Nanobody design against a bacterial lipoyl-binding domain

The target is a bacterial lipoyl-binding domain-containing protein, of which the sequence here may be a single domain.

Target sequence: MFVDVTVPQFAEGATRIKLNRWLCAVGDQVAEAQEIAEATTDKIAVSIEAPAAGRLAEILIEPGEAVSVGQAIGRIETT

The site includes strand residues N20, R21, E38, T40 and A45 to E49, with loop residues P8 to A11, L23, C24, Q34, E35 and T41 to I44. The binder is a 120-residue nanobody that engages it through all three CDR loops. Numbering runs sequentially along each chain and follows no antibody scheme.

Starting nanobody: QVQLQESGGGLVQAGGSLRLSCAASGSRGVFAFMGWYRQAPGKQRELVAHSDFFGDPEYADSVKGRFTISRDNAKNTVYLQMNSLKPEDTAVYYCNAEKIKGLDRSDEYWGQGTQVTVSS

The predicted pose of the binder on its target:
């Protein structure tokens, strides 16, 4: 079973979000709410958390790429 | 577990200088804000300086022109250069850091403090 890692809303009306880096690799075990990626806007650096415990199964977006609120950037295999 | 460790405090004569450092350990990510607060005996804790991720500083009026904040994002470390120290700068100085995780969602961290004593 897979759960998408999605970009949360960090600020009202935020539109220029860029993925900065991943803090873990495909195959890593992650805990719920673990910080697994970082993004920047033109104003701040922000953290993206794992939505569930499991294994990071896929990375869909590479560092430096633009992302939108709600966009899936990776997937966690929970079972 | 994220921990903030201050160093560089001590005793100094008025007009002297100290440099405080605060290193974050146990961090997997970057802090949106890092900074310094201070608390003198019998007084409320007050902001001294803070820096955003991009290095833009803000200072309390009482320290402008004398103190300089800087940070090294690669080391998750924030520094406070304190020049022209006055006896009224005597306080425990606390490192503070914040991660932003969403609308109204943040984690805030505090160090245990380092004593700065400025004698006349």
């Amino acid at each position: 079973m897979f759960v998408d890692v999605t970009v949360p809303q960090f600020a009202e009306g935020a539109t220029r979000i860029k993925l900065n880096r991943w803090l873990c690799a495909v195959g890593d075990q992650v805990a719920e709410a673990q910080e697994i990626a970082e993004a920047t806007t033109d104003k701040i650096a922000v953290s993206i958390e794992a939505p569930a415990a499991g294994r990071l199964a896929e990375i869909l977006i590479e560092p430096g790429e633009a992302v939108s609120v709600g966009q899936a950037i990776g997937r966690i295999e929970t079972t | 577990q994220v921990q903030l460790q201050e160093s560089g405090g001590g005793l100094v004569q008025a007009g002297g200088s100290l440099r405080l450092s605060c290193a974050a350990s146990g961090s997997r990510g970057v802090f949106a804000f890092m900074g310094w607060y201070r608390q003198a005996p019998g007084k409320q804790r007050e902001l001294v300086a803070h820096s955003d991720f991009f290095g833009d500083p803000e200072y309390a009026d009482s320290v402008k022109g004398r103190f300089t904040i800087s940070r090294d994002n690669a080391k998750n470390t924030v520094y406070l250069q304190m020049n022209s120290l006055k006896p009224e700068d005597t306080a425990v100085y606390y490192c503070n850091a914040e991660k932003i995780k969403g609308l109204d969602r943040s984690d805030e961290y505090w160090g245990q403090g380092t004593q700065v004593t400025v004698s006349s």

All structures are predicted, and each effect comes from comparing computed interfaces, with nothing measured. Every variant makes one change to the template, meaning the best design so far.

1. G102→V in CDR3 is predicted to impair binding. The glycine only grazes the target's Q9 and F10, yet with valine the model cannot place the nanobody confidently. The loop may need glycine's backbone freedom, or lack room for a branched side chain.

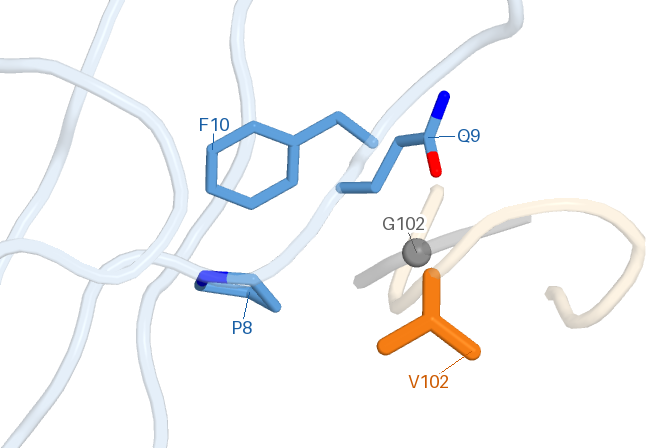
G102→V near the target's P8, Q9 and F10, with the old side chain in gray, the new one in orange and target residues in blue. Throughout, dashed lines are the polar contacts of just the one model drawn; only those that persist from model to model count as bonds in the text.

2. R28→L in CDR1 ranks level with the template and is not kept. Arginine has only glancing contact with the target's R21, L23, Q34 and E38, while the leucine variant makes a backbone hydrogen bond to R21. The positive charge seems to contribute little here.

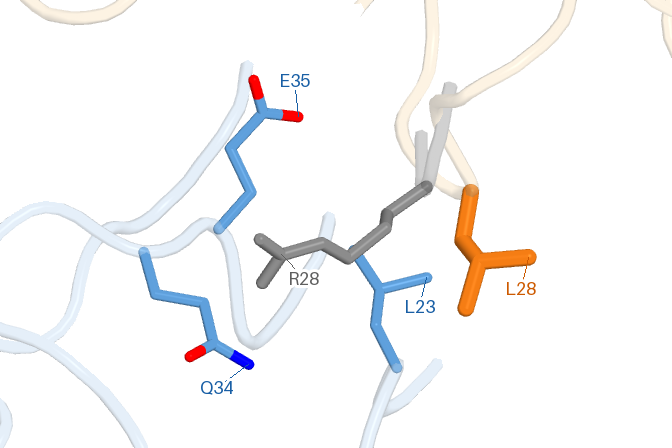
R28→L with the target's L23, Q34 and E35.

3. For K99→Y in CDR3, the predicted effect is negative. Lysine lies against the target's E35 and forms a salt bridge with it, whereas tyrosine leaves the binding mode uncertain. The lost charge, the bulky ring or both could be responsible.

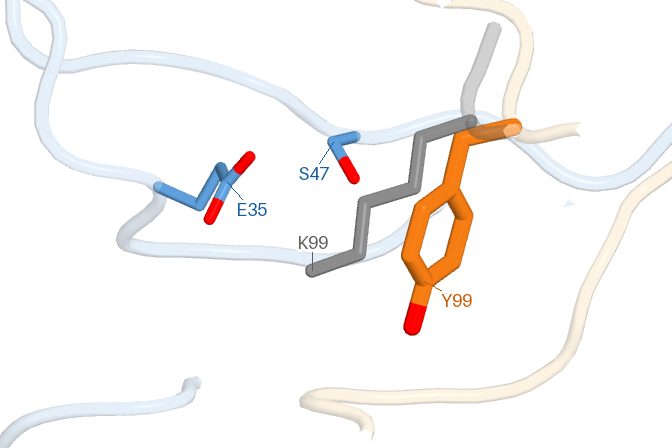
K99→Y with the target's E35 and S47.

4. A32→W in CDR1 ranks lower. Alanine sits just within reach of the target's A45, and tryptophan yields no reliable complex. Such light contact need not mean spare room, and the indole probably crowds the interface or neighboring binder loops.

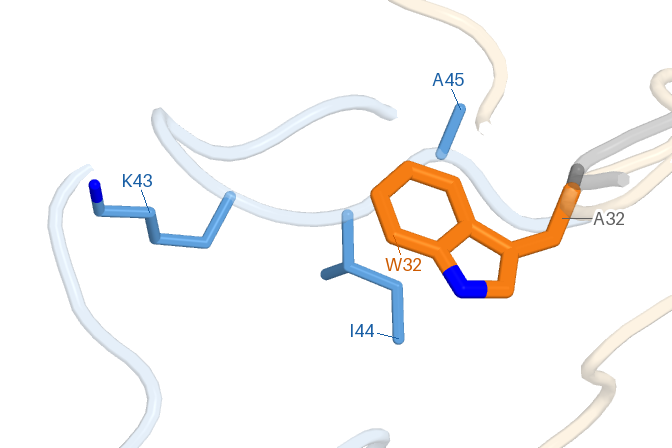
A32→W with the target's K43, I44 and A45.

5. K99→T is predicted to weaken binding. Threonine is short and neutral, so it cannot replace lysine's salt bridge to the target's E35, and the complex is again poorly defined. Since a small and a large neutral residue both rank lower, charge and reach are the likely requirements.

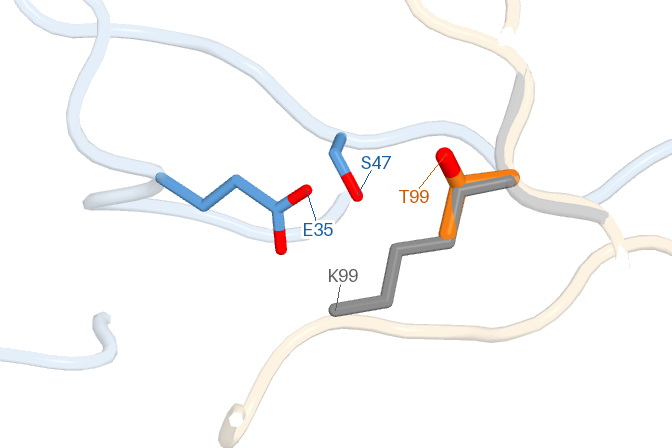
K99→T with the target's E35 and S47.

6. The predicted effect of G29→F in CDR1 is negative. Glycine brushes the target's L23, E35 and E38, while phenylalanine gives no dependable placement. A large nonpolar ring may fit badly beside these glutamates, or the loop may need a shape that glycine allows.

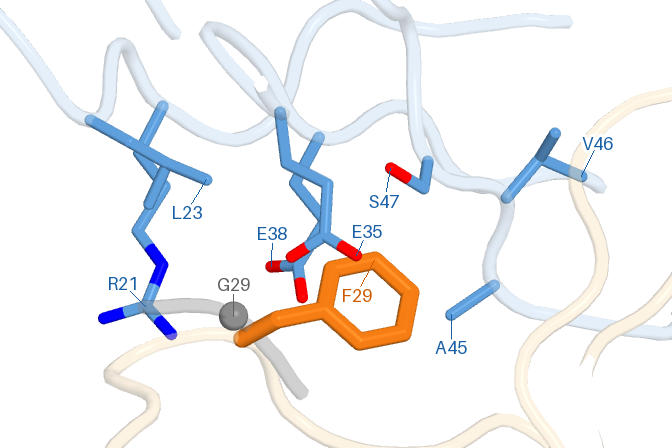
G29→F with target residues including R21, L23, E35 and E38.

7. K101→W in CDR3 is predicted to improve binding and becomes the template. Lysine forms salt bridges with the target's E35 and E49. Tryptophan gives these up and rests against E35, S47 and E49. Elsewhere, binder F53 gains contact with target T40 and binder F54 with T41 and D42, while binder V30 loses its packing against E38. Broad surface coverage appears to be worth more here than exposed charge pairs.

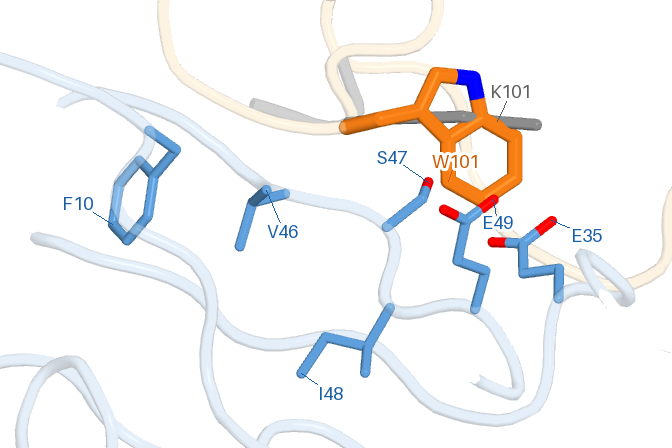
K101→W with target residues including E35, S47 and E49.

8. W101→V ranks far lower. The ring's contacts with the target's E35, S47 and E49 give way to an unresolved binding mode. Hydrophobicity alone seems insufficient: valine has neither tryptophan's area nor lysine's reach and charge.

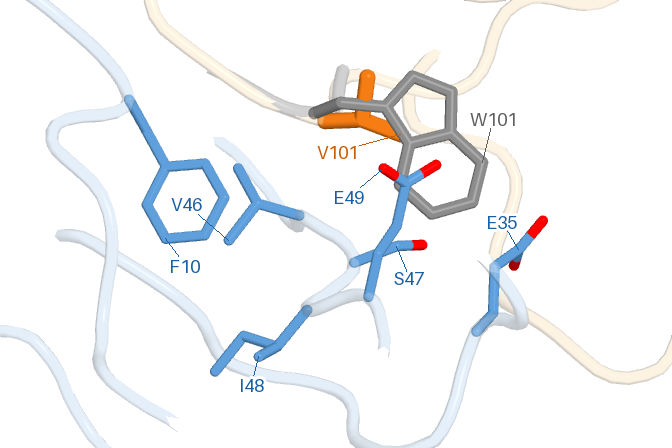
W101→V with target residues including E35, S47 and E49.

9. R28→T is essentially neutral in the prediction, so arginine stays. Both residues skim the target's R21 and L23, and threonine also approaches E35. Binder W101 picks up target I48 as binder F54 loses T41. Together with the leucine variant, this suggests a tolerant, peripheral position.

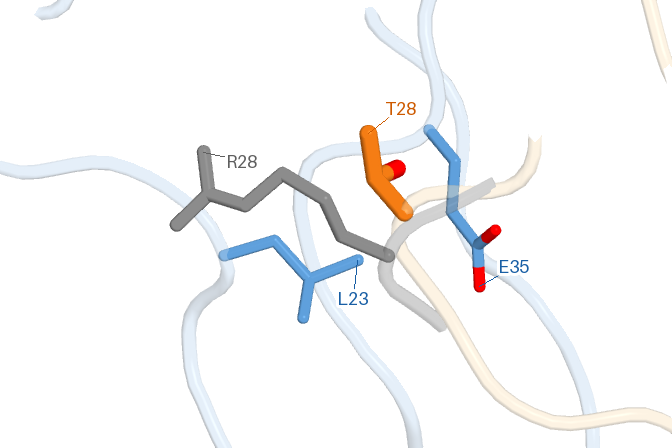
R28→T with the target's L23 and E35.

10. L103→T in CDR3 is predicted to impair binding. Leucine lies against the target's Q9 and F10, with a main-chain hydrogen bond to Q9. Threonine keeps that bond and the Q9 contact and adds hydrogen bonds to the backbone of both residues, but it stops packing against F10. Binder F54 also loses target T41. The polar bonds apparently do not repay the lost nonpolar contact.

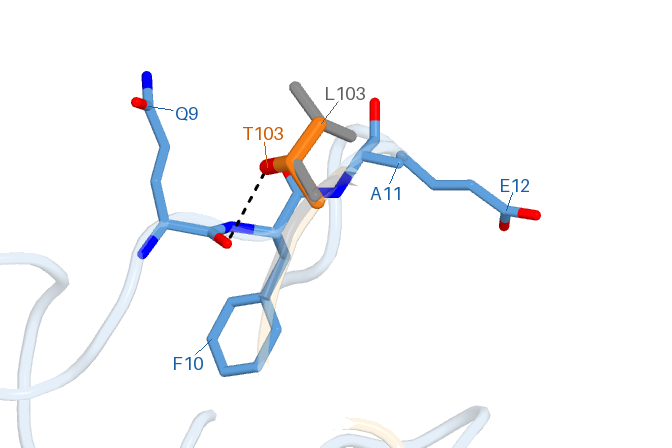
L103→T with the target's Q9, F10, A11 and E12.

11. For R105→M in CDR3, the predicted effect is strongly negative. Arginine forms a salt bridge with the target's E49, and with the long but uncharged methionine the model finds no convincing arrangement. The charge probably matters, perhaps especially now that binder position 101 no longer pairs with E49.

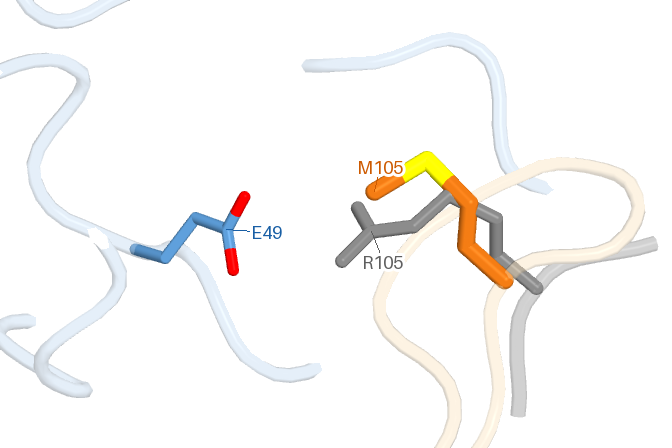
R105→M with the target's E49.

12. V30→S in CDR1 ranks higher and is carried forward. The backbone hydrogen bond to the target's E38 remains, and serine adds a hydrogen bond to R21. Valine has no packing partner in the template, so a small hydroxyl likely suits this charged patch better.

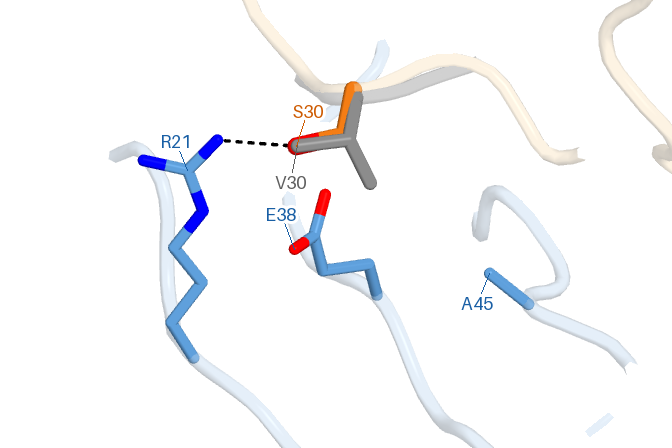
V30→S with the target's R21, E38 and A45.

13. I100→Q in CDR3 has a negative predicted effect. Both residues pair with the target's S47 through the main chain, and glutamine also packs against I44 and V46. Binder R28 gains contact with target E35, A32 with I44, and F53 makes a backbone hydrogen bond to K43. These gains do not explain the result. One possibility is that a polar amide is costly beside nonpolar I44 and V46.

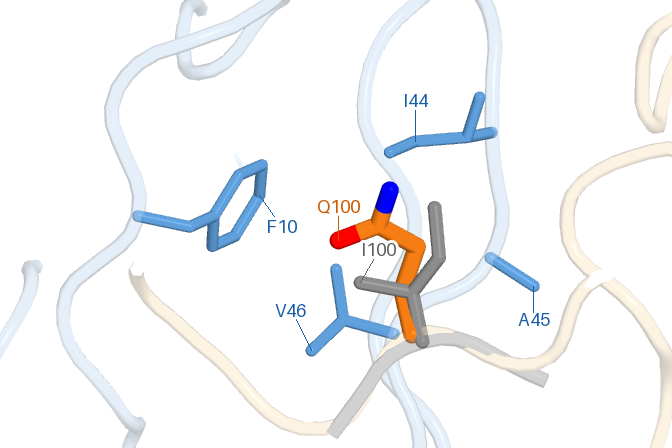
I100→Q with the target's F10, I44, A45 and V46.

14. A32→Y is predicted to impair binding severely. Replacing the alanine near the target's A45 again leaves the nanobody without a well-defined position. Tyrosine and tryptophan both rank lower, which points to a space too tight for an aromatic ring.

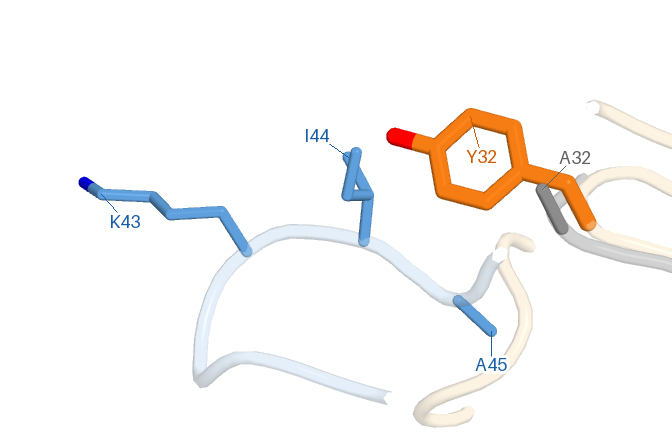
A32→Y with the target's K43, I44 and A45.

15. The predicted effect of F54→W in CDR2 is positive, and this variant becomes the template. Phenylalanine rests on the target's T41, D42 and K43. Tryptophan covers T40, D42 and K43 and hydrogen-bonds to the T41 backbone. Binder A32 now meets target I44, and binder F53 forms a main-chain hydrogen bond with K43. The indole seems to suit this polar turn by offering both a broad face and an NH donor.

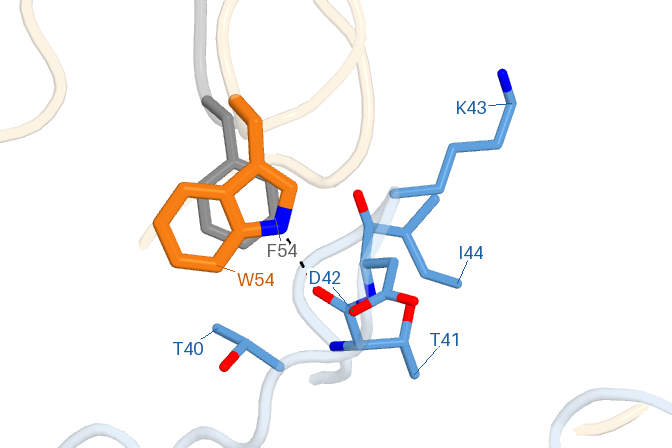
F54→W with the target's T40 to I44.

16. F53→M in CDR2 ranks lower. Phenylalanine contacts the target's T40, I44 and A45 and bonds to the K43 backbone, but methionine retains only A45. Binder W54 gains target I44 yet loses its hydrogen bond to T41, while binder A32 and D52 lose I44 and K43, respectively. The rigid ring plausibly holds CDR2 in place better than a flexible chain.

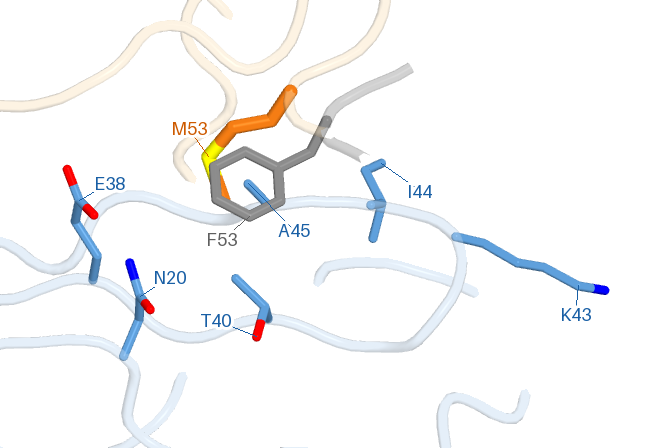
F53→M with target residues including T40, K43, I44 and A45.

17. S30→P is predicted to impair binding greatly. In this template, serine hydrogen-bonds to the target's R21 and E38 and also bonds to E38 through its backbone. Proline has neither a hydroxyl nor a backbone NH and simply leans on R21. Binder A32 and F33 lose target I44, and D52 loses K43. New packing of binder F53, W54 and K99 against target E38, I44 and E35, respectively, does not appear to compensate.

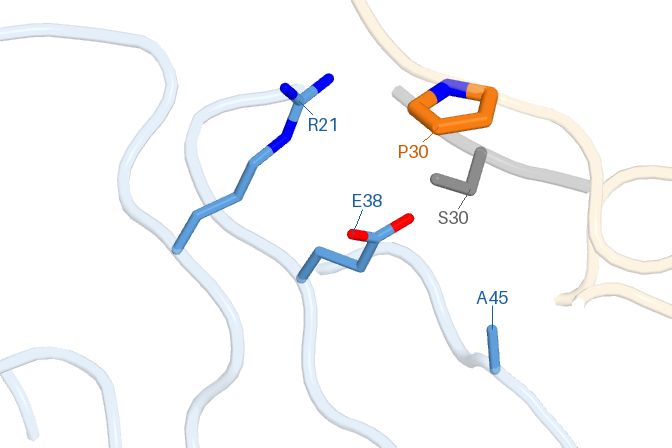
S30→P with the target's R21, E38 and A45.

The best design is variant 15, which combines K101→W, V30→S and F54→W. It ranks far higher than the start, and its predicted interface is confident.

Final nanobody: QVQLQESGGGLVQAGGSLRLSCAASGSRGSFAFMGWYRQAPGKQRELVAHSDFWGDPEYADSVKGRFTISRDNAKNTVYLQMNSLKPEDTAVYYCNAEKIWGLDRSDEYWGQGTQVTVSS

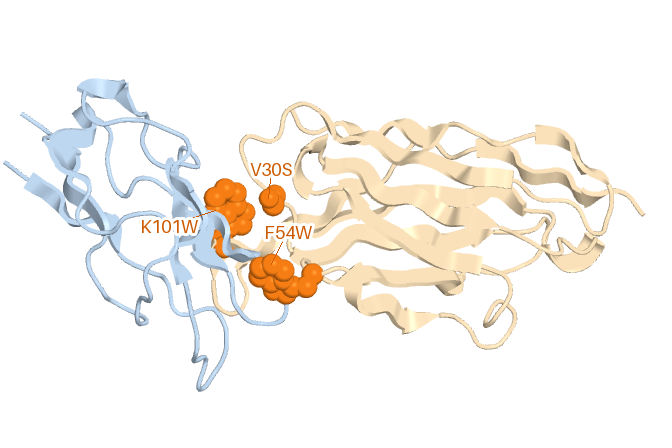
The final complex, with the target in pale blue, the binder in pale orange and the side chains that differ from the start as orange spheres.

Against this target, the predictions favor aromatic coverage of two surfaces. Binder F53 and W54 cover the target's T40 to A45 stretch, and W101 covers E35, S47 and E49. They also favor long, positive side chains at binder positions 99 and 105, paired with target E35 and E49, and a small hydrogen-bonding residue at position 30, facing R21 and E38. Nonpolar I100 and L103 are preferred to the polar replacements tried, with their backbones bonded to target S47 and Q9. Binder position 28 tolerates substitution.

The predictions argue against aromatic residues at binder positions 29 and 32, valine at 101 or 102, proline at 30, methionine at 53, and removing the charge at 99 or 105. Added contacts alone are a poor guide, since polar changes at 100 and 103 make new ones and still rank lower.